Engineer: The target is a VOC family protein from Actinomycetes.

Target sequence: MPTSRVQLALNVEDVTAATAFYSTLFGVSPHKQRDGYANFEIEDPPLKLVLIENPGAQESLNHIGVESPTSEDVSAALARFRDVGLTATVAEQDFCCHAVQDKVFVEAPDVPNGWWEFYAVTDDSPANPEGLTTSACEVACNGQDNAEQDGAEQDASAGSVCCG

Starting minibinder: MEELERYLIKKKGEEKAREIIEVVKEVEEKIGKVPIKEILKIIKEKLDKLDIDDHPAVFNYLQNNYPDFMKDLMREAMKEGNAWPPSSWINN

Backbone model:
Amino acid sequence: MPTSRVQLALNVEDVTAATAFYSTLFGVSPHKQRDGYANFEIEDPPLKLVLIENPGAQESLNHIGVESPTSEDVSAALARFRDVGLTATVAEQDFCCHAVQDKVFVEAPDVPNGWWEFYAVTDDSPANPEGLTTSACEVACNGQDNAEQDGAEQDASAGSVCCG
Amino acid sequence: MEELERYLIKKKGEEKAREIIEVVKEVEEKIGKVPIKEILKIIKEKLDKLDIDDHPAVFNYLQNNYPDFMKDLMREAMKEGNAWPPSSWINN
């Protein structure tokens, strides 16, 4: 995908049923599936569709964002948001995490959680890493089983604290 | 709450369901009663004791039932230089 795409994350009652429906609707298979979670990467229109099993949700929209091809795209967006006066911050990155992403949140008035998320996926490995929030990412993060992917460290600061 | 518990038992078993429910109840009891910075500290401590795969259940419940609180909590977390606890890092 050469350009950014919208991320649309939906609360669904039953992710298995929803996955079957959206596979049929868009004519594609899911890109990633886990217990209670699935996503699709749709090329036309450019859409990252995320399904989150969340029975009892009062709103269909879980969250919304933009997925960009590279970390540089996210950094450029952050600089622009701050230049025009939006409230934007960098999400903590975990060097030890298997789902390392550069992520920026922008405060927004009309979305369920109050934020638009702007991110790039640097490693689309399975599963969230264990121990992600700690991490030891001192580089030795490869030590824990949270060493599946890269993550962040505690005092390195930066975005993930260590990766920032 | 009873619907969440039933769902969690089915998906994760009784022990994990109980652990998740205890966290949710402790946070829920404090909403509107203590400063949000204190609640953020409590949430971080409690979530560190859960498997990371169980964190979304806590946040989904709180978002579903206390959306204004969740917006305030996220804003407070951002003041501390991190985007925890948003589920977005789990669910892309």

Analyst: All structures and binding outcomes here are computed predictions, not measurements.

Engineer: The binder's Tyr7, in helix 1, hydrogen-bonds to target Glu53 and packs against it and Pro55. Would Tyr7 to Asp leave binding unaffected?

Analyst: No, predicted binding drops. Asp7 makes no lasting contact, and the binder shifts. Aspartate probably cannot reach as the ring does, and its charge suits Glu53 poorly.

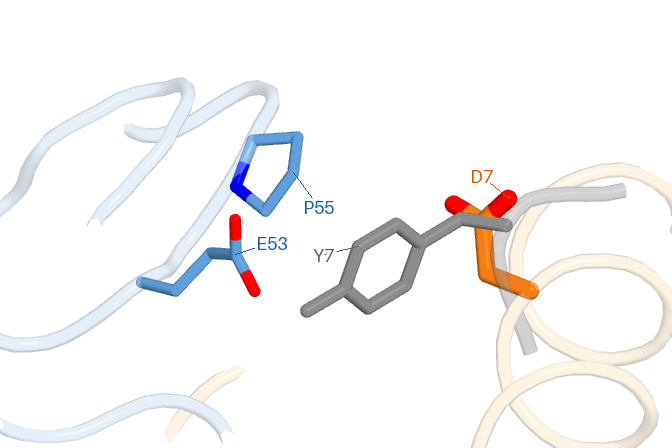
Tyr7 to Asp near target Glu53 and Pro55, with the old side chain gray, the new one orange and target residues blue. In every panel, a dashed line is a polar contact in that particular model; the description keeps to bonds found in a majority of the models.

Engineer: Asn91, in the binder's tail loop, lies against target Tyr37 and makes a backbone hydrogen bond to it. Is binding lower or higher after Asn91 to Pro?

Analyst: Higher in the prediction, so we carry it forward. The binder repositions, and Pro91 nestles against target Tyr37, Ile52 and His63, with a backbone hydrogen bond to His63. Its rigid, nonpolar ring plausibly suits that patch and steadies the tail.

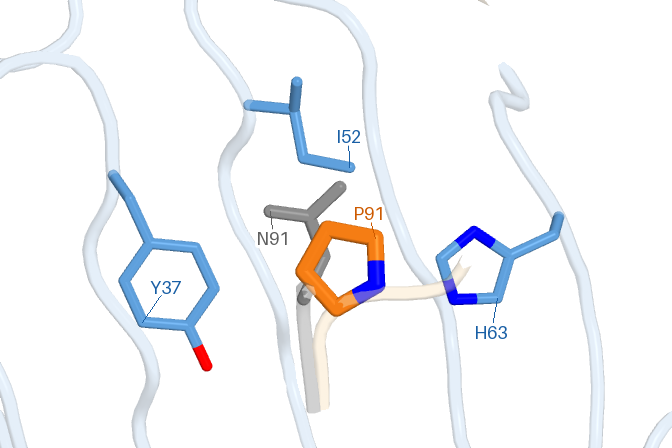
Asn91 to Pro, with target Tyr37, Ile52 and His63.

Engineer: The binder's Trp89, in that loop, now has no stable target contact. Say we change Trp89 to Tyr. Gain, loss or no real change?

Analyst: A predicted loss. Tyr89 only grazes target Asn113, and the contacts don't explain the drop.

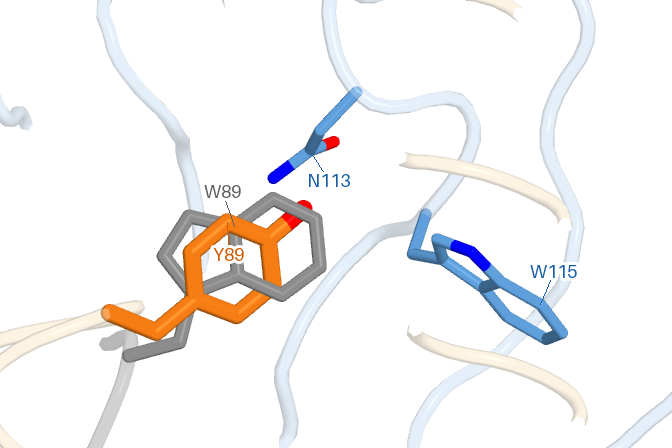
Trp89 to Tyr, with target Asn113 and Trp115.

Engineer: The binder's own Ile52, in helix 4, also makes no lasting contact. How do you rate Ile52 to Glu?

Analyst: Most likely harmful to predicted binding. Glu52 finds no partner, while the hydrogen bond to target Lys103 passes from binder Ile90 to Ser87. The effect may be indirect, through the binder's fold.

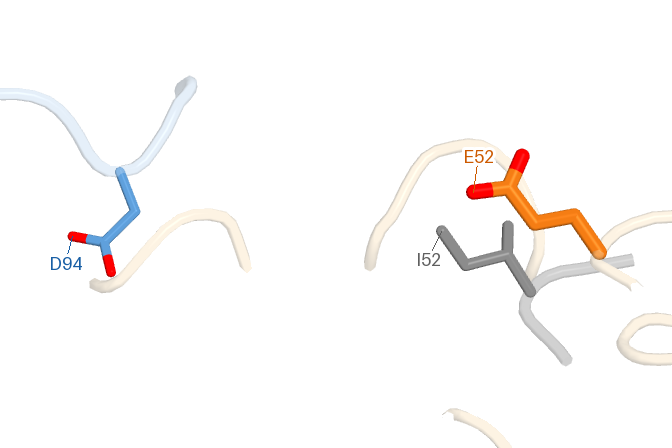
Binder Ile52 to Glu, with target Asp94.

Engineer: Met74, in the binder's helix 5, rests on target Trp115. Does Met74 to Pro make a stronger or weaker binder?

Analyst: Much weaker, as modelled. Pro74 hardly reaches Trp115, and binder Lys71 leaves target Asn113. Proline probably both removes hydrophobic packing and distorts the helix.

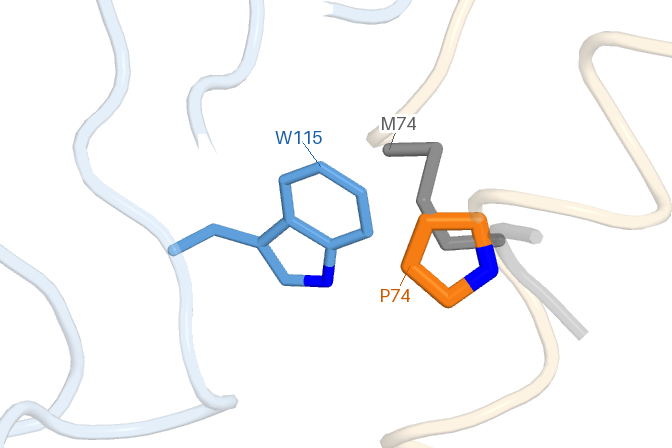
Met74 to Pro beside target Trp115, with the old binder overlaid on the new pose.

Engineer: The binder's tail residue Ser88 currently holds no steady contact. Is Ser88 to Ala bad news?

Analyst: No, the prediction is good news, and this becomes the best design so far. Ala88 has no steady contact either, and binder Ile90 comes off target Trp115, so the contacts leave the gain unexplained.

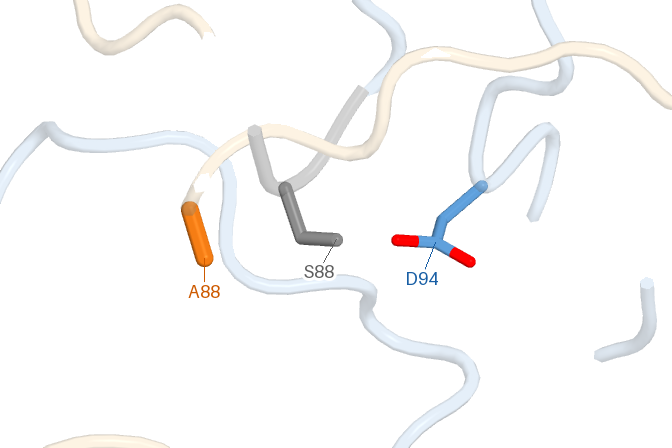
Ser88 to Ala, with target Asp94.

Engineer: With Ala88 in place, binder Trp89 still has no firm partner. Would Trp89 to Tyr leave binding unaffected here?

Analyst: No, computed binding falls again. Tyr89 gains nothing, and binder Pro85 loses its packing on target Phe105. The larger tryptophan may help shape the loop.

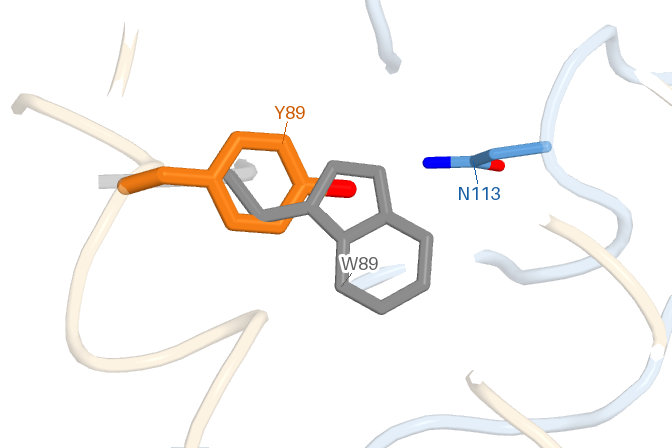
Trp89 to Tyr near target Asn113, with the old binder overlaid on the new pose.

Engineer: Ser87, in the binder's tail, just brushes target Lys103. Is binding lower or higher after Ser87 to Glu?

Analyst: Predicted to be higher, so Glu87 joins Ala88 and Pro91 in the best design so far. It forms a salt bridge with target Arg34, and binder Pro91 gains packing on target His63. Glutamate seems to supply the reach and charge that serine lacks.

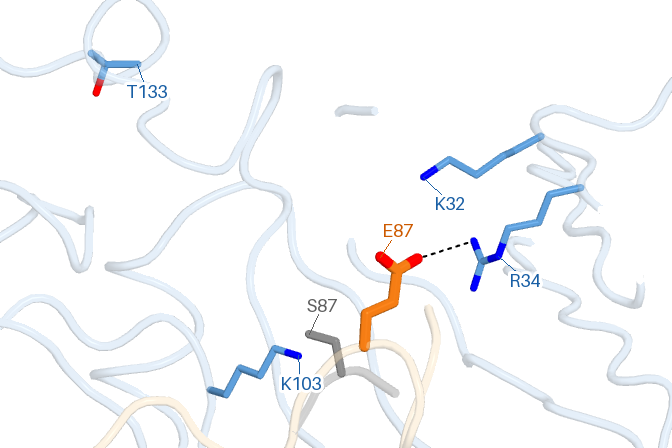
Ser87 to Glu, with target Lys32, Arg34, Lys103 and Thr133.

Engineer: The binder's Pro56, in helix 4, has no regular target contact. Gain, loss or no real change for Pro56 to Met?

Analyst: A large predicted loss. Met56 reaches target Tyr37, but the binder moves: its Tyr7 loses the Glu53 hydrogen bond and Pro55 packing, and its Asn64 leaves target Ala57. The longer side chain may push it out of position.

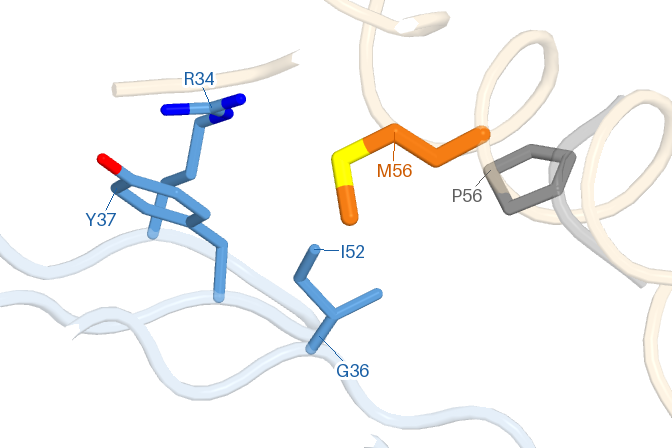
Pro56 to Met, with target Arg34, Gly36, Tyr37 and Ile52.

Engineer: Met78, in the binder's helix 5, sits against target Thr89, Phe105 and Trp115. How would you rate Met78 to Leu?

Analyst: Most likely neutral for predicted binding, and Met78 stays. Leucine covers the same residues, suggesting that either hydrophobic side chain fits.

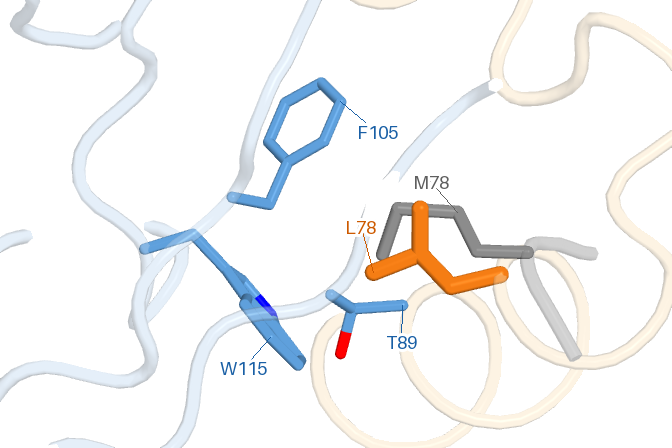
Met78 to Leu, with target Thr89, Phe105 and Trp115.

Engineer: The binder's Asn60, in helix 4, leans on target Asn54. Stronger or weaker with Asn60 to Gln?

Analyst: Far weaker in the model. Gln60 still meets Asn54, but binder Asn64 and Lys71 lose their packing on target Ala57 and Gly114, respectively. The extra methylene may pry a snug fit apart.

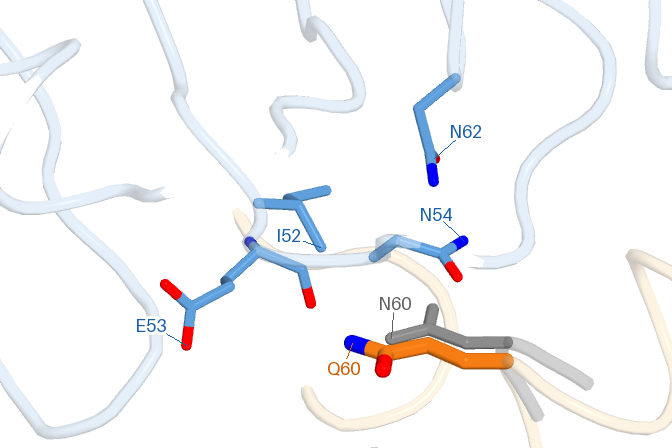
Asn60 to Gln, with target Ile52, Glu53, Asn54 and Asn62.

Engineer: Ile90, in the binder's tail, packs against target His63 and Glu117. Is Ile90 to Lys bad news?

Analyst: Yes, very bad news for predicted binding. Lys90 lies against target Phe105 and Asn113 instead, with a backbone hydrogen bond to Lys103. It makes no salt bridge with Glu117, so the site apparently prefers a compact, nonpolar side chain.

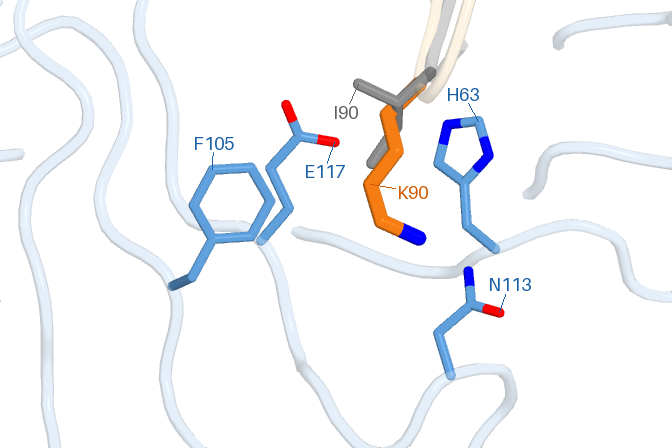
Ile90 to Lys, with target His63, Phe105, Asn113 and Glu117.

Engineer: The binder's loop residue Pro85 rests on target Phe105. Would Pro85 to Phe leave binding unaffected?

Analyst: No, it is expected to drop. Phe85 makes no lasting contact, and although binder Pro86 takes over on Phe105, binder Glu87 loses its bridge to target Arg34. Proline's stiffness may keep this loop aligned.

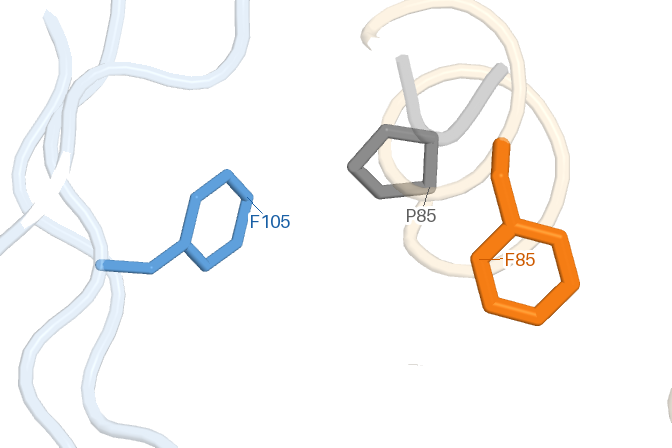
Pro85 to Phe, with target Phe105.

Engineer: Ile9, in the binder's helix 1, has no steady target contact. Lower or higher after Ile9 to Val?

Analyst: Neither; the prediction is essentially the same, and Ile9 stays. Val9 is also away from the target, so this small trim probably matters little.

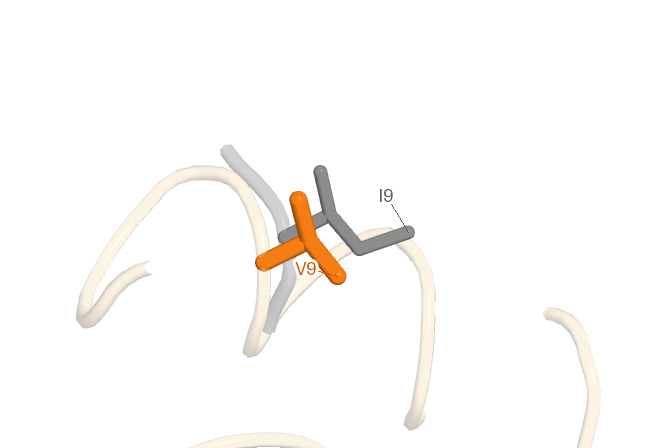
Ile9 to Val, with no target residue close enough to draw.

Engineer: Binder Pro91 packs on target Tyr37, Ile52 and His63, with a backbone hydrogen bond to His63. What about Pro91 to Asp: gain, loss or no real change?

Analyst: A heavy loss, as computed. Asp91 stays on Tyr37 and forms salt bridges with target Lys32 and Arg34, but leaves Ile52 and His63. The binder shifts, and its Glu87 loses Arg34. Since asparagine also trails proline, the nonpolar ring seems worth more here than polar bonds.

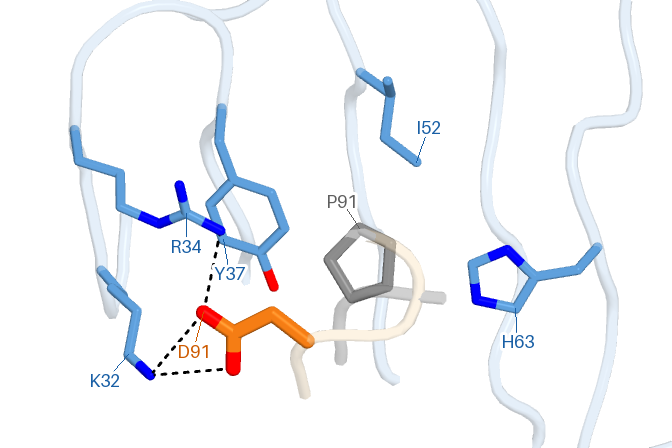
Pro91 to Asp, with target Lys32, Arg34, Tyr37, Ile52 and His63.

Engineer: Lys12, in the binder's helix 1, only skims target Asp35. How do you rate Lys12 to Phe?

Analyst: Most likely very harmful to predicted binding. Phe12 has no stable contact. Binder Lys11 and His55 engage Asp35, but the tail loses the Arg34 bridge and some packing on target Phe105 and His63. Why the effect travels so far is unclear.

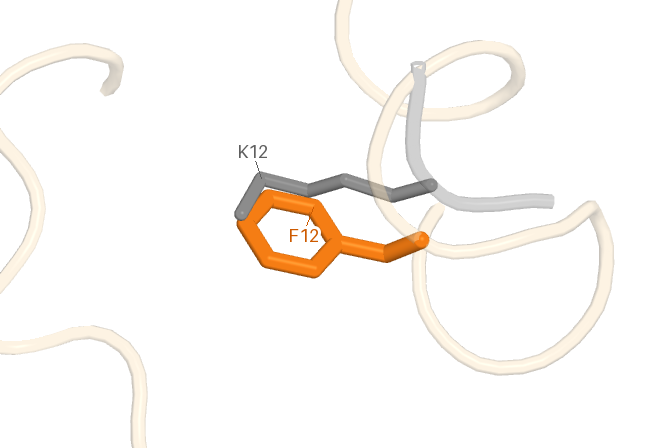
Lys12 to Phe, with the old binder overlaid on the new pose and no target residue close enough to draw.

Engineer: Binder Glu87 pairs with target Arg34. Does Glu87 to Tyr give a stronger or weaker binder?

Analyst: A much weaker one, by prediction. Tyr87 scarcely meets target Phe105, the binder shifts, and its Pro85 and Pro91 lose packing on target Phe105 and His63, respectively. With serine also behind glutamate, the negative charge probably anchors the loop.

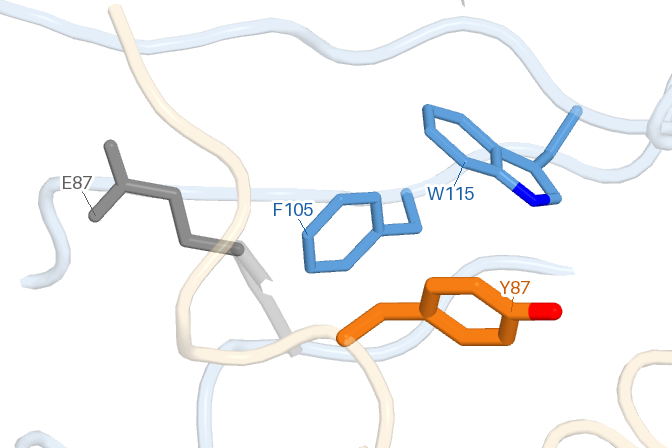
Glu87 to Tyr beside target Phe105 and Trp115, with the old binder overlaid on the new pose.

Engineer: Binder Tyr7 still hydrogen-bonds to target Glu53 and packs on it and Pro55. Is Tyr7 to Pro bad news?

Analyst: Yes, predicted binding falls. Like aspartate, proline loses those contacts, which suggests that tyrosine's ring and hydroxyl are useful. Proline may also strain helix 1.

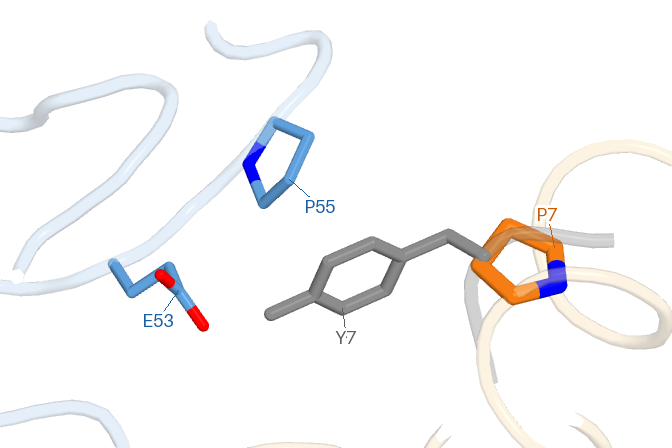
Tyr7 to Pro, with target Glu53 and Pro55.

Engineer: Which design comes out best overall?

Analyst: The one combining Ser87 to Glu, Ser88 to Ala and Asn91 to Pro. It is predicted to bind far better than the start, with a confidently modelled interface.

Its sequence: MEELERYLIKKKGEEKAREIIEVVKEVEEKIGKVPIKEILKIIKEKLDKLDIDDHPAVFNYLQNNYPDFMKDLMREAMKEGNAWPPEAWIPN

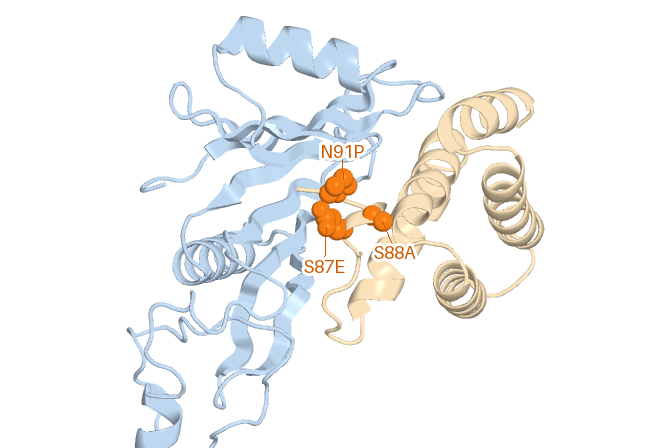
The whole final complex, with the target pale blue, the binder pale orange and side chains that differ from the start as orange spheres.

Engineer: So what does this target want from a binder?

Analyst: The predictions favor a tail with an acidic residue at 87 for target Arg34, isoleucine at 90 against His63 and Glu117, and proline at 91 against Tyr37, Ile52 and His63. Binder Pro85, Ala88 and Trp89 are preferred too, the last two without steady contacts.

They also favor hydrophobic side chains over target Phe105 and Trp115: methionine at binder position 74, and methionine or leucine at 78. Tyrosine at 7 suits target Glu53 and Pro55, and the short asparagine at 60 suits Asn54. Binder Lys71 and Arg75 pair with target Glu107, and binder Asn92 hydrogen-bonds into the target's strands, though no mutant tests those positions.

The predictions argue against proline at binder positions 7 and 74, longer side chains at 56 and 60, the aromatic replacements tried at 12, 85 and 87, and the charged ones at 52, 90 and 91. A new contact is no bargain in these models when it displaces those already holding the binder in place.